# Questions for a binder on a NIPSNAP family protein

What does a binder meet at this site? One landmark is a phenylalanine, Phe in three-letter form, on a helix of the target, a NIPSNAP family protein from Microbacterium yannicii.

Target sequence: MPASGPPPGRRRRAAKRAPDPASRPADVVDAPGDTAEVRHNRSRAGRSLAGSTDERSPMITIHLRYEIDPEKLEEFTQYGREWIRLVNRLGGTHHGYFMPSEGDSDEAFALFTFPSMAEYEAYRIASRTDPECVAAFQFARDTQCIRRYERRFQTPVFD

That residue is Phe139. Its helix also offers Ala135, Gln138 and Asp142, with Pro131 and Glu132 nearby. A second helix brings Glu75 and Gln78. Along another edge runs a positive stretch, Arg10 to Arg13, followed by Ala14, Ala15 and Lys16.

What is the binder? It is a 64-residue miniprotein with four strands and a long helix.

Starting design: SRVVKMETFRLKNGEIVAVFFDKNGKPLKILVSEPDGSVAEIEDEEEFEEIAREVREKIRRRQQ

Predicted complex (target, then binder):
């Protein structure tokens, strides 16, 4: 047994993690898309299932609409690049971030697809503790580049 | 100052860190992955500077 606690001078503080999903109010998030389910629009895209459970759910596309701080577009772009990589690593297919161009200066979109709702849920669970995901959530908190976001679930149609 | 960038590094001791930088490339915050799967922020000044120094060297070597 060590005679003392951690070595002197080695202070570390637990990084903020999202609370359990059941404890989050809708639309109140510290970081978008990580652990809170924002439910402005609860669409049941892709979960129309004849007798079977989530493992036979069709493909599901997650459509994120972000309200961002237009003075922090570079920070939000960095955030988006991280999540493209993270979604792809965690079993999804990311279709990209779509930044303001002409029109509203504070609106952006992202889309990504999972093979099923079950795999999307597994991604959500993994992201709560995955170190890179936690860092990305903290980056959004520290920069305050995102004001709020909405998440919709849709059935994709690809060729 | 304020955070505008982040990057992840693997340290010589095997730990994975995420470093948050200001616009001039100065480290402002360091997050470390703990063995139990959690993430912690480095608060100790000596540890922070040790990690920052290693990270600067990694960046310098990458630009060679």
């Amino acid at each position: 047994m060590p005679a003392s606690g951690p070595p002197p001078g080695r202070r570390r503080r637990a990084a903020k993690r999202a609370p359990d999903p059941a404890s989050r109010p809708a639309d109140v998030v510290d970081a978008p898309g990580d652990t809170a389910e924002v439910r402005h629009n609860r669409s049941r895209a892709g979960r129309s299932l004849a007798g079977s459970t989530d493992e036979r759910s069709p493909m599901i596309t997650i459509h994120l609409r972000y309200e961002i701080d237009p003075e922090k577009l570079e920070e939000f772009t960095q955030y988006g690049r991280e999540w493209i990589r993270l979604v792809n690593r965690l079993g999804g297919t990311h279709h990209g971030y779509f930044m303001p161009s002409e029109g509203d200066s504070d609106e952006a979109f992202a889309l990504f697809t999972f093979p099923s709702m079950a795999e999307y849920e597994a991604y959500r669970i993994a992201s709560r503790t995955d170190p890179e995901c936690v860092a990305a959530f903290q980056f959004a908190r520290d920069t305050q580049c995102i004001r709020r976001y909405e998440r919709r679930f849709q059935t994709p149609v690809f060729d | 100052s304020r955070v505008v960038k982040m990057e992840t590094f693997r340290l010589k001791n095997g730990e994975i860190v995420a470093v948050f930088f200001d616009k001039n490339g100065k480290p402002l915050k360091i997050l470390v992955s703990e063995p139990d799967g959690s993430v912690a922020e480095i608060e100790d000044e000596e540890e922070f500077e040790e990690i920052a120094r290693e990270v600067r060297e990694k960046i310098r070597r990458r630009q060679q």

Where does the evidence come from? A structure prediction model supplies every structure and every outcome here; nothing is measured. Each variant is compared with the working design, the best one so far.

## K5R + A40P

The binder's Lys5, on strand 1, lightly touches the target's Phe139. Ala40, on strand 4, grazes Arg12, Arg13, Ala14 and Ala15. Would you expect K5R + A40P to destabilise the binder–target complex?

Result: Yes, the complex is likely destabilised. Arg5 now rests on Gln78 and Pro40 on Lys16, but the binder shifts and Met6 loses its backbone hydrogen bond to Gln78. Proline has no backbone N–H to offer, which may suit a strand poorly. The working design stays as it was.

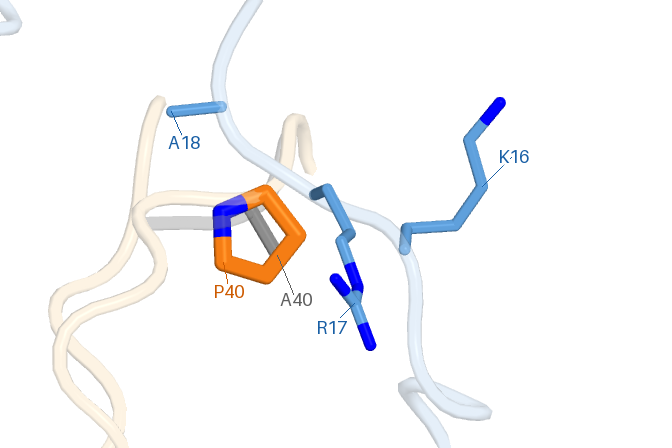
A40P, with the old side chain gray, the new one orange and target residues Lys16, Arg17 and Ala18 blue; the old binder is laid onto the new pose. These views use one predicted model apiece and draw its polar contacts as dashes; the text follows the consensus of the predictions, so the two can differ.

## E41D + E47V

Glu41, on strand 4, pairs with the target's Arg13 through a backbone hydrogen bond and a salt bridge. Glu47, on the helix, lies against Arg10 and forms a salt bridge with Arg12. Does E41D + E47V leave binding intact?

Result: No, it is predicted to impair binding. Asp41 only grazes Ala14 and Lys16, while Val47 sits against Arg11. The pose shifts, and Val39 loses its backbone hydrogen bond with Ala15. A likely factor is that uncharged valine cannot form a salt bridge with arginine. The variant is set aside.

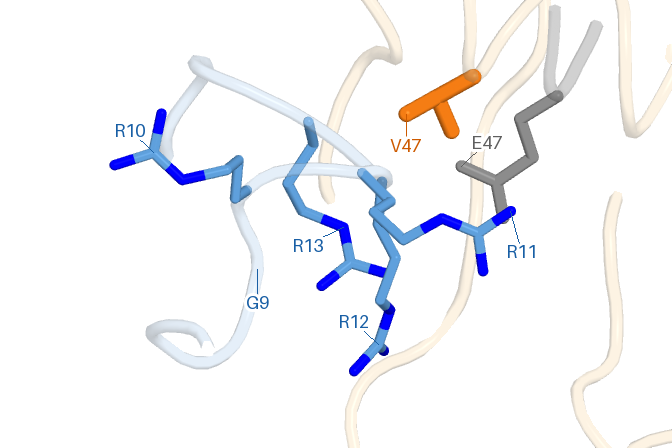
E47V, with target residues Gly9, Arg10, Arg11, Arg12 and Arg13.

## V4Y + G37H + E43Y

Val4, on strand 1, packs against the target's Glu75. Gly37, on strand 4, brushes Thr129. Glu43, in a loop, makes backbone hydrogen bonds with Arg11 and salt bridges with Arg11 and Arg13. Suppose V4Y + G37H + E43Y were introduced into the binder. What would happen to its binding?

Result: It would probably weaken. Tyr4 gains a hydrogen bond to Glu74, and His37 lightly touches Thr129 and Pro131. Tyr43 leans on Arg12 and Arg13 without the former hydrogen bonds or salt bridges. Losing a negative charge beside arginines plausibly costs more than the new contacts return, though the three mutations are not separated. The working design is unchanged.

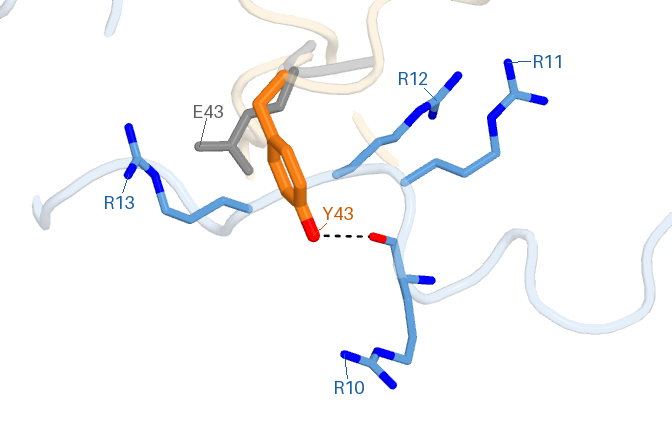
E43Y, with target residues Arg10, Arg11, Arg12 and Arg13.

## F20M + G37Q

Phe20, on strand 2, packs against the target's Gln138, Phe139 and Asp142. Gly37 again only brushes Thr129. Categorise F20M + G37Q: affinity-enhancing, affinity-reducing, or affinity-neutral.

Result: Affinity-reducing, by prediction. Met20 keeps Gln138 and Phe139 but loses Asp142; Gln37 adds a faint touch on Pro131. Methionine lacks an aromatic ring, so it may be a poorer partner for Phe139. Phe20 and Gly37 remain in the working design.

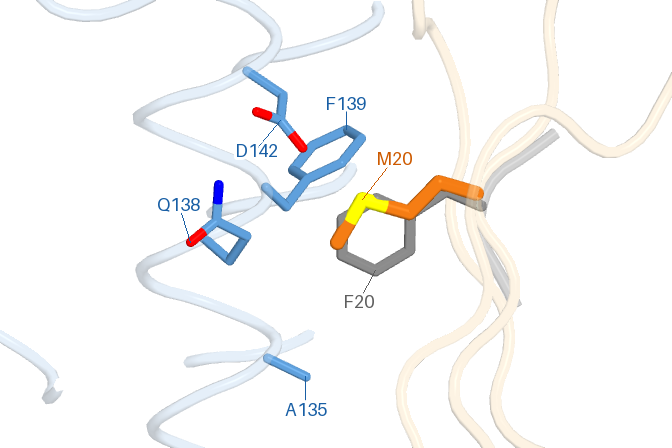
F20M, with target residues Ala135, Gln138, Phe139 and Asp142.

## E15T + K29L + E50K

Three charged residues change. Glu15, on strand 2, forms a salt bridge with the target's Arg12; Lys29, on strand 3, forms one with Asp142; Glu50, on the helix, forms one with Arg10. Is binding to the target preserved in the E15T + K29L + E50K variant?

Result: No, it is predicted to be greatly reduced. The model cannot place this variant reliably, so no new contacts can be read. All three mutations remove a charge that had an opposite partner, and E50K would set positive against positive near Arg10. That is a reasonable explanation, not a demonstrated one. The working design stands.

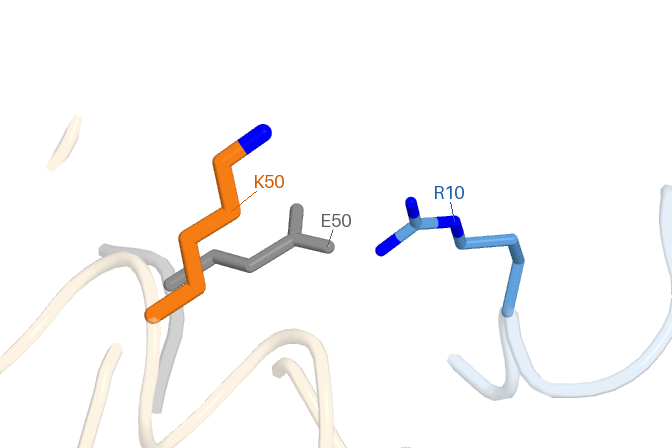
E50K, with the variant laid onto the earlier design's pose and target residue Arg10 drawn.

## V39I + A40E

Val39, on strand 4, makes a backbone hydrogen bond with the target's Ala15 and packs on Ala15, Pro131 and Val134. Its neighbour Ala40 lightly touches Arg12 through Ala15. Would you expect V39I + A40E to destabilise the binder–target complex?

Result: Yes, the complex is likely destabilised. Ile39 keeps Pro131 and Val134 but loses both links to Ala15, and Glu40 finds no steady contact. The pose moves, with Glu15 swapping Arg12 for Arg13 and Glu34 losing its salt bridge with Arg12. The bulkier side chains may fit less easily here, but the two effects cannot be divided. Neither mutation is kept.

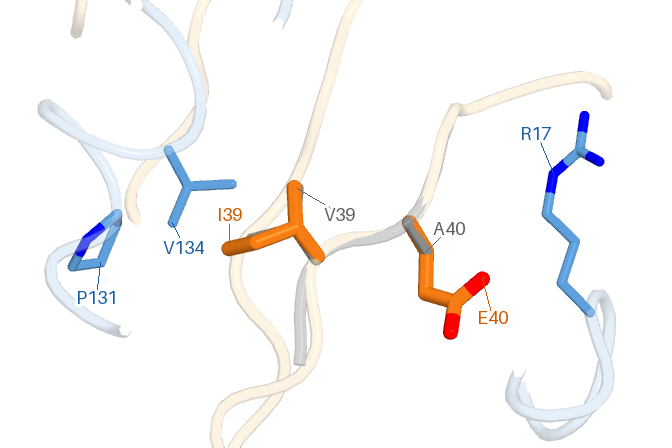
V39I and A40E, with target residues Arg17, Pro131 and Val134; the old binder is laid onto the new pose.

## V3I + I59V

Val3, in the loop before strand 1, packs on the target's Phe139, Asp142 and Thr143. Ile59, on the helix, has no steady target contact. Does V3I + I59V leave binding intact?

Result: Yes, and it is predicted to improve it. Ile3 touches the same three residues, and Val59 still touches none. Elsewhere, the Arg2 side chain gains a hydrogen bond to the backbone of Glu71, while Phe20 loses Asp142. Isoleucine's larger nonpolar surface may help, but the contacts do not clearly account for the gain. This variant becomes the working design.

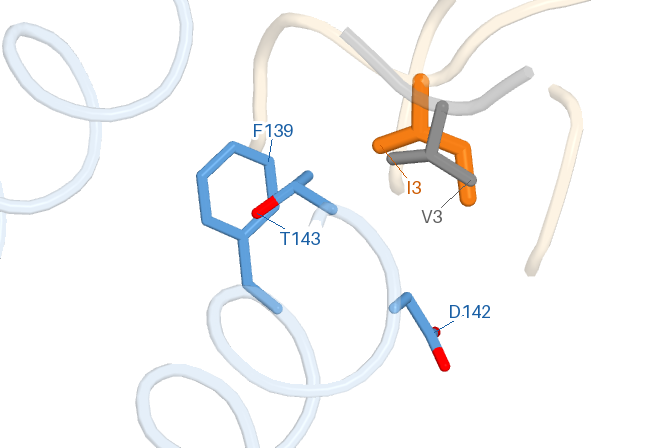
V3I, with target residues Phe139, Asp142 and Thr143.

## I3L + L31S

Ile3 packs on the target's Phe139, Asp142 and Thr143. Leu31, on strand 3, packs on Ala135 and Gln138. Suppose I3L + L31S were introduced into the binder. What would happen to its binding?

Result: It would probably weaken, and by a large margin. Leu3 holds only Asp142, and Ser31 touches nothing steadily. The pose shifts, costing Val39 its hydrogen bond with Ala15 and its packing on Ala15 and Pro131. Small, polar serine is probably a poor replacement for leucine against Ala135. The working design keeps Ile3 and Leu31.

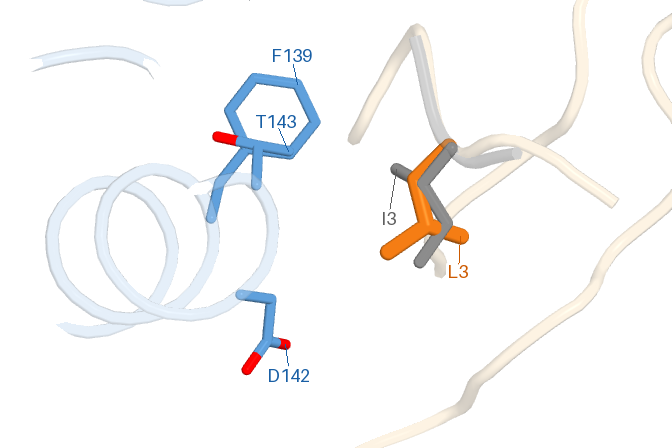
I3L, with target residues Phe139, Asp142 and Thr143.

## I3L + E41D

I3L is tried again with a different partner. Ile3 has the same three target contacts, and Glu41 holds Arg13 by a backbone hydrogen bond and a salt bridge. Categorise I3L + E41D: affinity-enhancing, affinity-reducing, or affinity-neutral.

Result: Affinity-reducing, strongly so by prediction. The placement is too uncertain for any new contact to be trusted. Both mutations are chemically mild, since leucine stays nonpolar and aspartate stays negative. Aspartate's shorter reach may matter, but nothing here proves it. The variant is dropped.

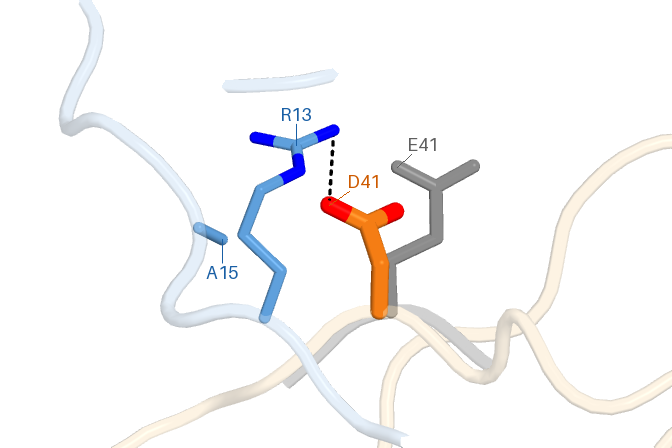
E41D, with target residues Arg13 and Ala15.

## R2K + S38L + A40V

Arg2, in the first loop, forms a salt bridge with the target's Glu75, and its side chain hydrogen-bonds to the backbone of Glu71. Ser38, on strand 4, has no steady contact; Ala40 now packs on Arg12. Is binding to the target preserved in the R2K + S38L + A40V variant?

Result: No, it is predicted to be much reduced. Lys2 merely grazes Glu75, Leu38 still finds no partner, and Val40 moves to Arg13 and Ala14. Glu34 and Glu41 also lose salt bridges, with Arg12 and Arg13 respectively. Fewer paired charges probably contribute, but no single mutation can be blamed. The working design remains in place.

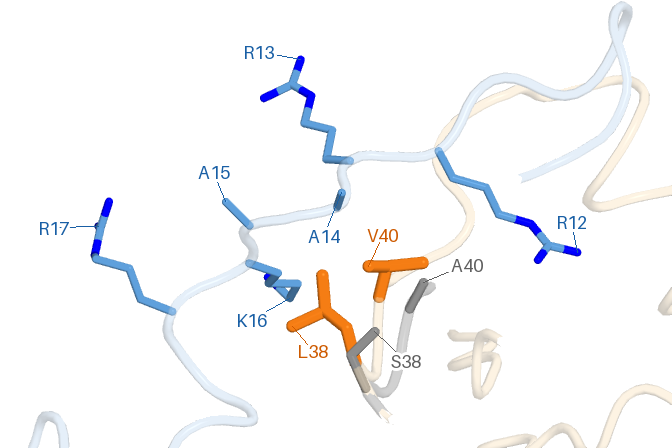
A40V and S38L, with target residues Arg12, Arg13, Ala14, Ala15, Lys16 and Arg17.

## K29F + E43I

Lys29 forms a salt bridge with the target's Asp142. Glu43 has a backbone hydrogen bond with Arg11 and a salt bridge with Arg13. Would you expect K29F + E43I to destabilise the binder–target complex?

Result: Yes, the complex is likely destabilised, and severely. No dependable pose emerges, so the new contacts are unknown. Both replacements are nonpolar and cannot form the salt bridges they displace, which probably hurts. Lys29 and Glu43 stay.

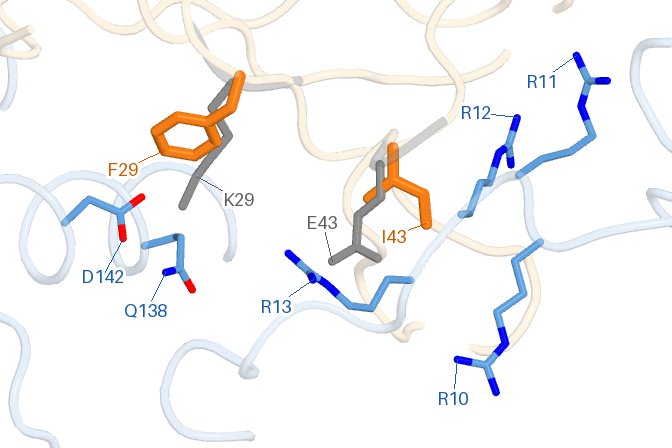
E43I and K29F, with target residues Arg10, Arg11, Arg12, Arg13, Gln138 and Asp142.

## S33R + R56L

Ser33, on strand 3, packs on the target's Pro131. Arg56, on the helix, has no steady target contact. Does S33R + R56L leave binding intact?

Result: Yes, and it is predicted to improve it. Arg33 still packs on Pro131, and Leu56 still makes no steady contact. Met6 gains packing on Gln78, while Asp44 loses its packing on Arg11. A longer side chain may cover Pro131 better, but these small changes hardly explain the gain. Both mutations enter the working design.

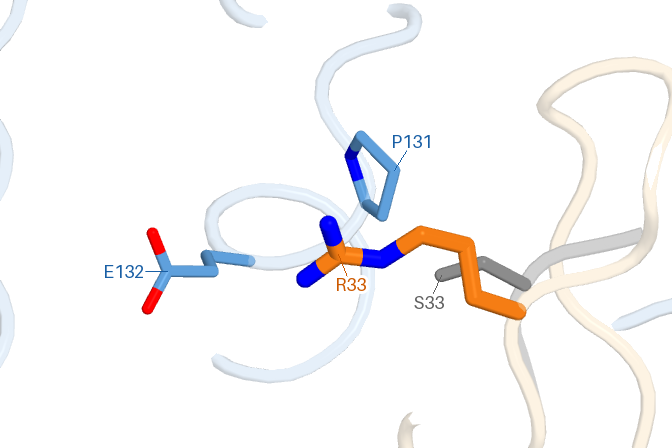
S33R, with target residues Pro131 and Glu132.

## E15L + E34Y + E47Q

Three glutamates change: Glu15 on strand 2, Glu34 on strand 3 and Glu47 on the helix. Each forms salt bridges with the target's Arg10 and Arg12. Suppose E15L + E34Y + E47Q were introduced into the binder. What would happen to its binding?

Result: It would probably weaken a great deal. None of the new residues keeps a steady target contact. The pose shifts, Val32 comes off Arg12, and Val39 loses its hydrogen bond with Ala15 and its packing there. Removing three negative charges facing arginines is the likely cause, though their shares are unknown. The glutamates are retained.

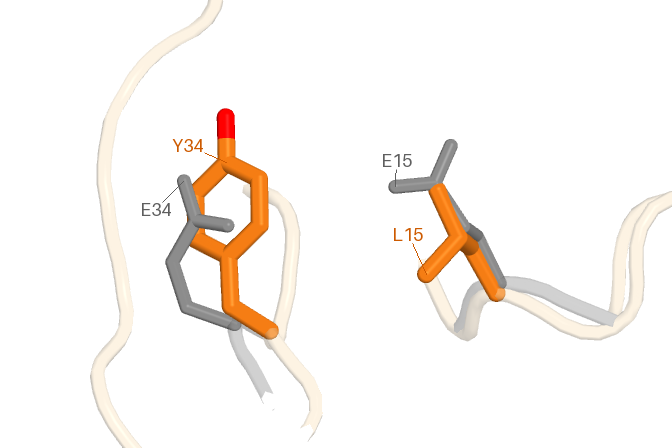
E34Y and E15L, with the old binder laid onto the new pose; no target residue is close enough to be drawn.

## V4N + G37A + D44L

Val4 lightly touches the target's Glu74, Glu75, Gln78 and Phe139. Gly37 grazes Thr129 and Pro131. Asp44, in the loop before the helix, has a backbone hydrogen bond with Arg11. Categorise V4N + G37A + D44L: affinity-enhancing, affinity-reducing, or affinity-neutral.

Result: Affinity-reducing, by a wide predicted margin. Asn4 gains hydrogen bonds to Glu74 and Glu75, and Ala37 grazes Arg128, Thr129 and Val134, but Leu44 has no steady contact. In the shifted pose Glu15 loses its salt bridge with Arg10, and Leu31 loses Ala135. Replacing a negative residue with a nonpolar one near arginines may contribute. The working design is kept.

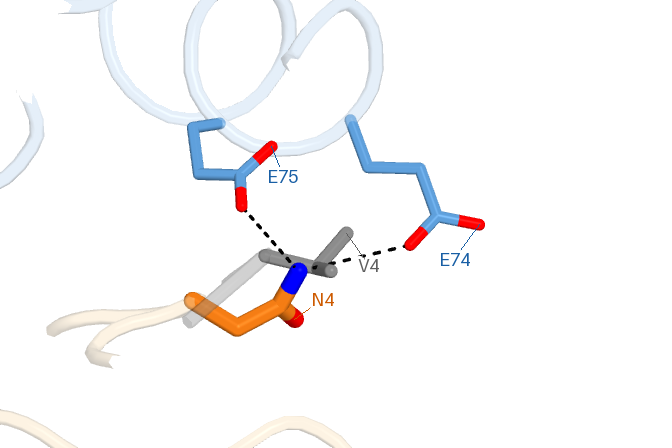
V4N, with target residues Glu74 and Glu75.

## A18E + F20M + G37H

Ala18, on strand 2, barely reaches the target's Ala135. Phe20 packs on Gln138 and Phe139, and Gly37 grazes Thr129 and Pro131. Is binding to the target preserved in the A18E + F20M + G37H variant?

Result: No, it is predicted to be drastically reduced. The model gives no trustworthy placement, so the new contacts stay unknown. Glu18 may bring a negative charge towards the target's Glu132, and Met20 again gives up an aromatic ring. Either could matter. The variant is not adopted.

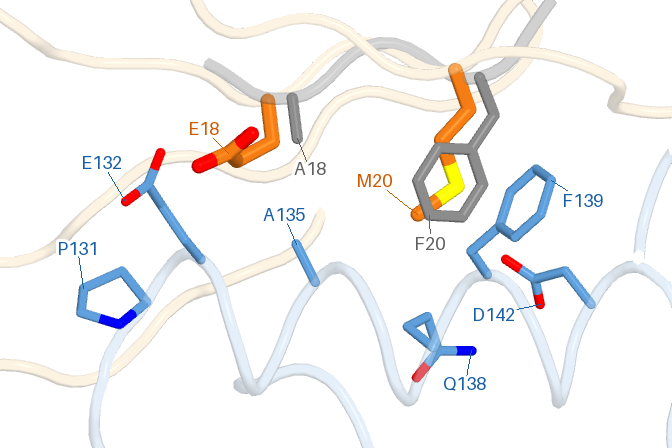
F20M and A18E, with target residues Pro131, Glu132, Ala135, Gln138, Phe139 and Asp142.

## A18L + R33K

Ala18 has its slight touch on the target's Ala135, and Arg33 packs on Pro131. Would you expect A18L + R33K to destabilise the binder–target complex?

Result: Yes, the complex is likely destabilised. Locally the contacts look good: Leu18 packs on Glu132 and Ala135, Lys33 stays on Pro131, and Thr8 gains a hydrogen bond to Glu132. On the arginine side, Ala40 comes off Arg12 and Glu43 off Arg11. Those losses may outweigh the gains, but the contacts do not settle it. Ala18 and Arg33 remain.

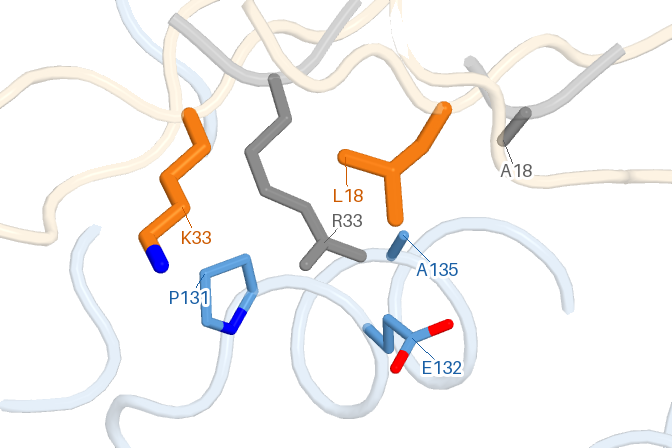
A18L and R33K, with target residues Pro131, Glu132 and Ala135.

## T8V + R33K + A40V

Thr8, on strand 1, grazes the target's Glu132. Arg33 packs on Pro131, and Ala40 on Arg12. Does T8V + R33K + A40V leave binding intact?

Result: No, it is predicted to impair binding badly. Val8 packs on Glu132, Lys33 on Pro131 and Val40 on Ala15. Meanwhile Glu15 loses its salt bridge with Arg10, and Val39 loses its hydrogen bond with Ala15 and its packing there. Nonpolar valine is a doubtful match for charged Glu132, although the mutations are not separated. The working design holds.

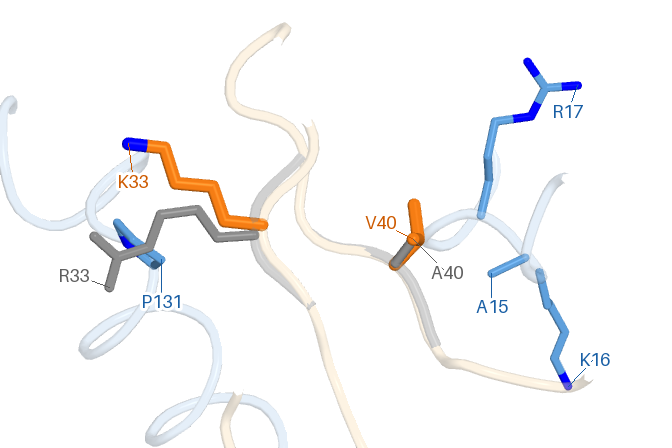
A40V and R33K, with target residues Ala15, Lys16, Arg17 and Pro131; the old binder is laid onto the new pose.

## A18Y + R33E + I42V

Ala18 barely reaches the target's Ala135, Arg33 packs on Pro131, and Ile42, on strand 4, packs on Arg12. Suppose A18Y + R33E + I42V were introduced into the binder. What would happen to its binding?

Result: It would likely improve. Tyr18 packs on Pro131, Glu132 and Ala135, Glu33 stays on Pro131, and Val42 only grazes Arg12 and Arg13. There are losses too: Glu15 gives up its salt bridge with Arg12, and Val39 its packing on Ala15. Tyrosine's large aromatic side chain may explain part of the gain, but the three mutations arrive together. This variant becomes the working design.

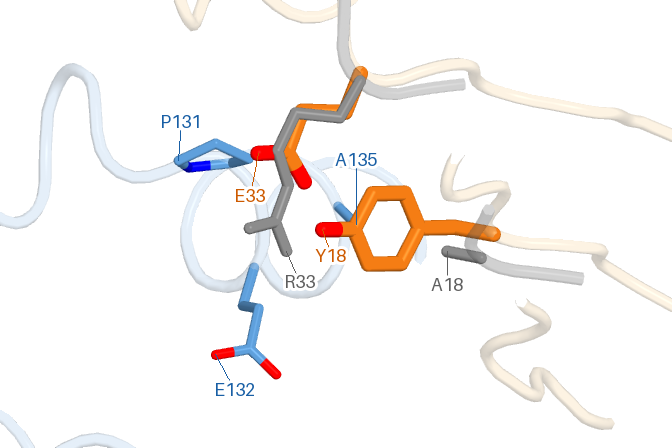
A18Y and R33E, with target residues Pro131, Glu132 and Ala135.

## Which design comes out best?

The last working design is the overall best, and it is predicted to bind far better than the start. It combines V3I, A18Y, S33E, I42V, R56L and I59V.

Final design: SRIVKMETFRLKNGEIVYVFFDKNGKPLKILVEEPDGSVAEVEDEEEFEEIAREVLEKVRRRQQ

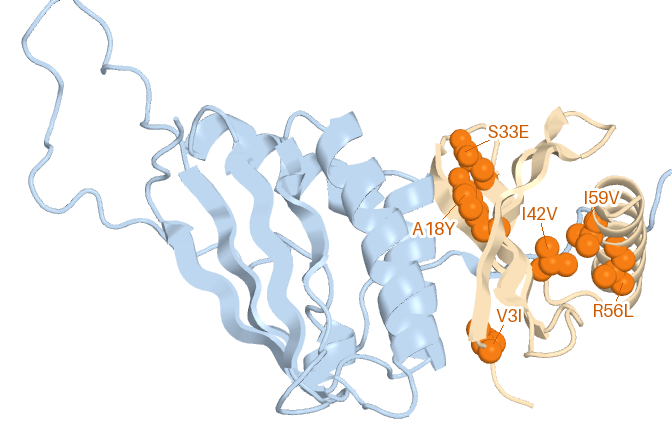
The whole final complex, with the target pale blue, the binder pale orange and the side chains that differ from the start shown as orange spheres.

## What does this target want from a binder?

What belongs against the Phe139 helix? The predictions favor nonpolar side chains: Ile3, Met6, Phe20 and Leu31. Both variants with I3L and both with F20M score worse, as does the one with L31S, always in company with other mutations. Lys29 suits Asp142, and both variants that replace it with a nonpolar residue fail badly in the model.

What suits Pro131, Glu132 and Ala135? Tyr18 appears in the best design, whereas the variants with leucine or glutamate there lose ground. Position 33 is less clear: arginine and glutamate both occur in improved variants, while lysine occurs only in weaker ones, so charge alone does not explain it.

What faces the arginine stretch? Negative side chains: Glu15, Glu34, Glu41, Glu43 and Glu47. In the final model, Glu15, Glu34 and Glu47 form salt bridges with Arg13, and Glu41 with Lys16. Uncharged replacements at 15, 34, 43 and 47 appear only in weaker variants, and so does the shorter aspartate at 41.

What should be avoided? The predictions advise against disturbing strand 4, where Val39 forms a backbone hydrogen bond with the target. Proline, glutamate and valine at position 40 all accompany losses, as does every replacement of Gly37. Because nearly all these mutations were tested in groups, each lesson is a lean, not a proof.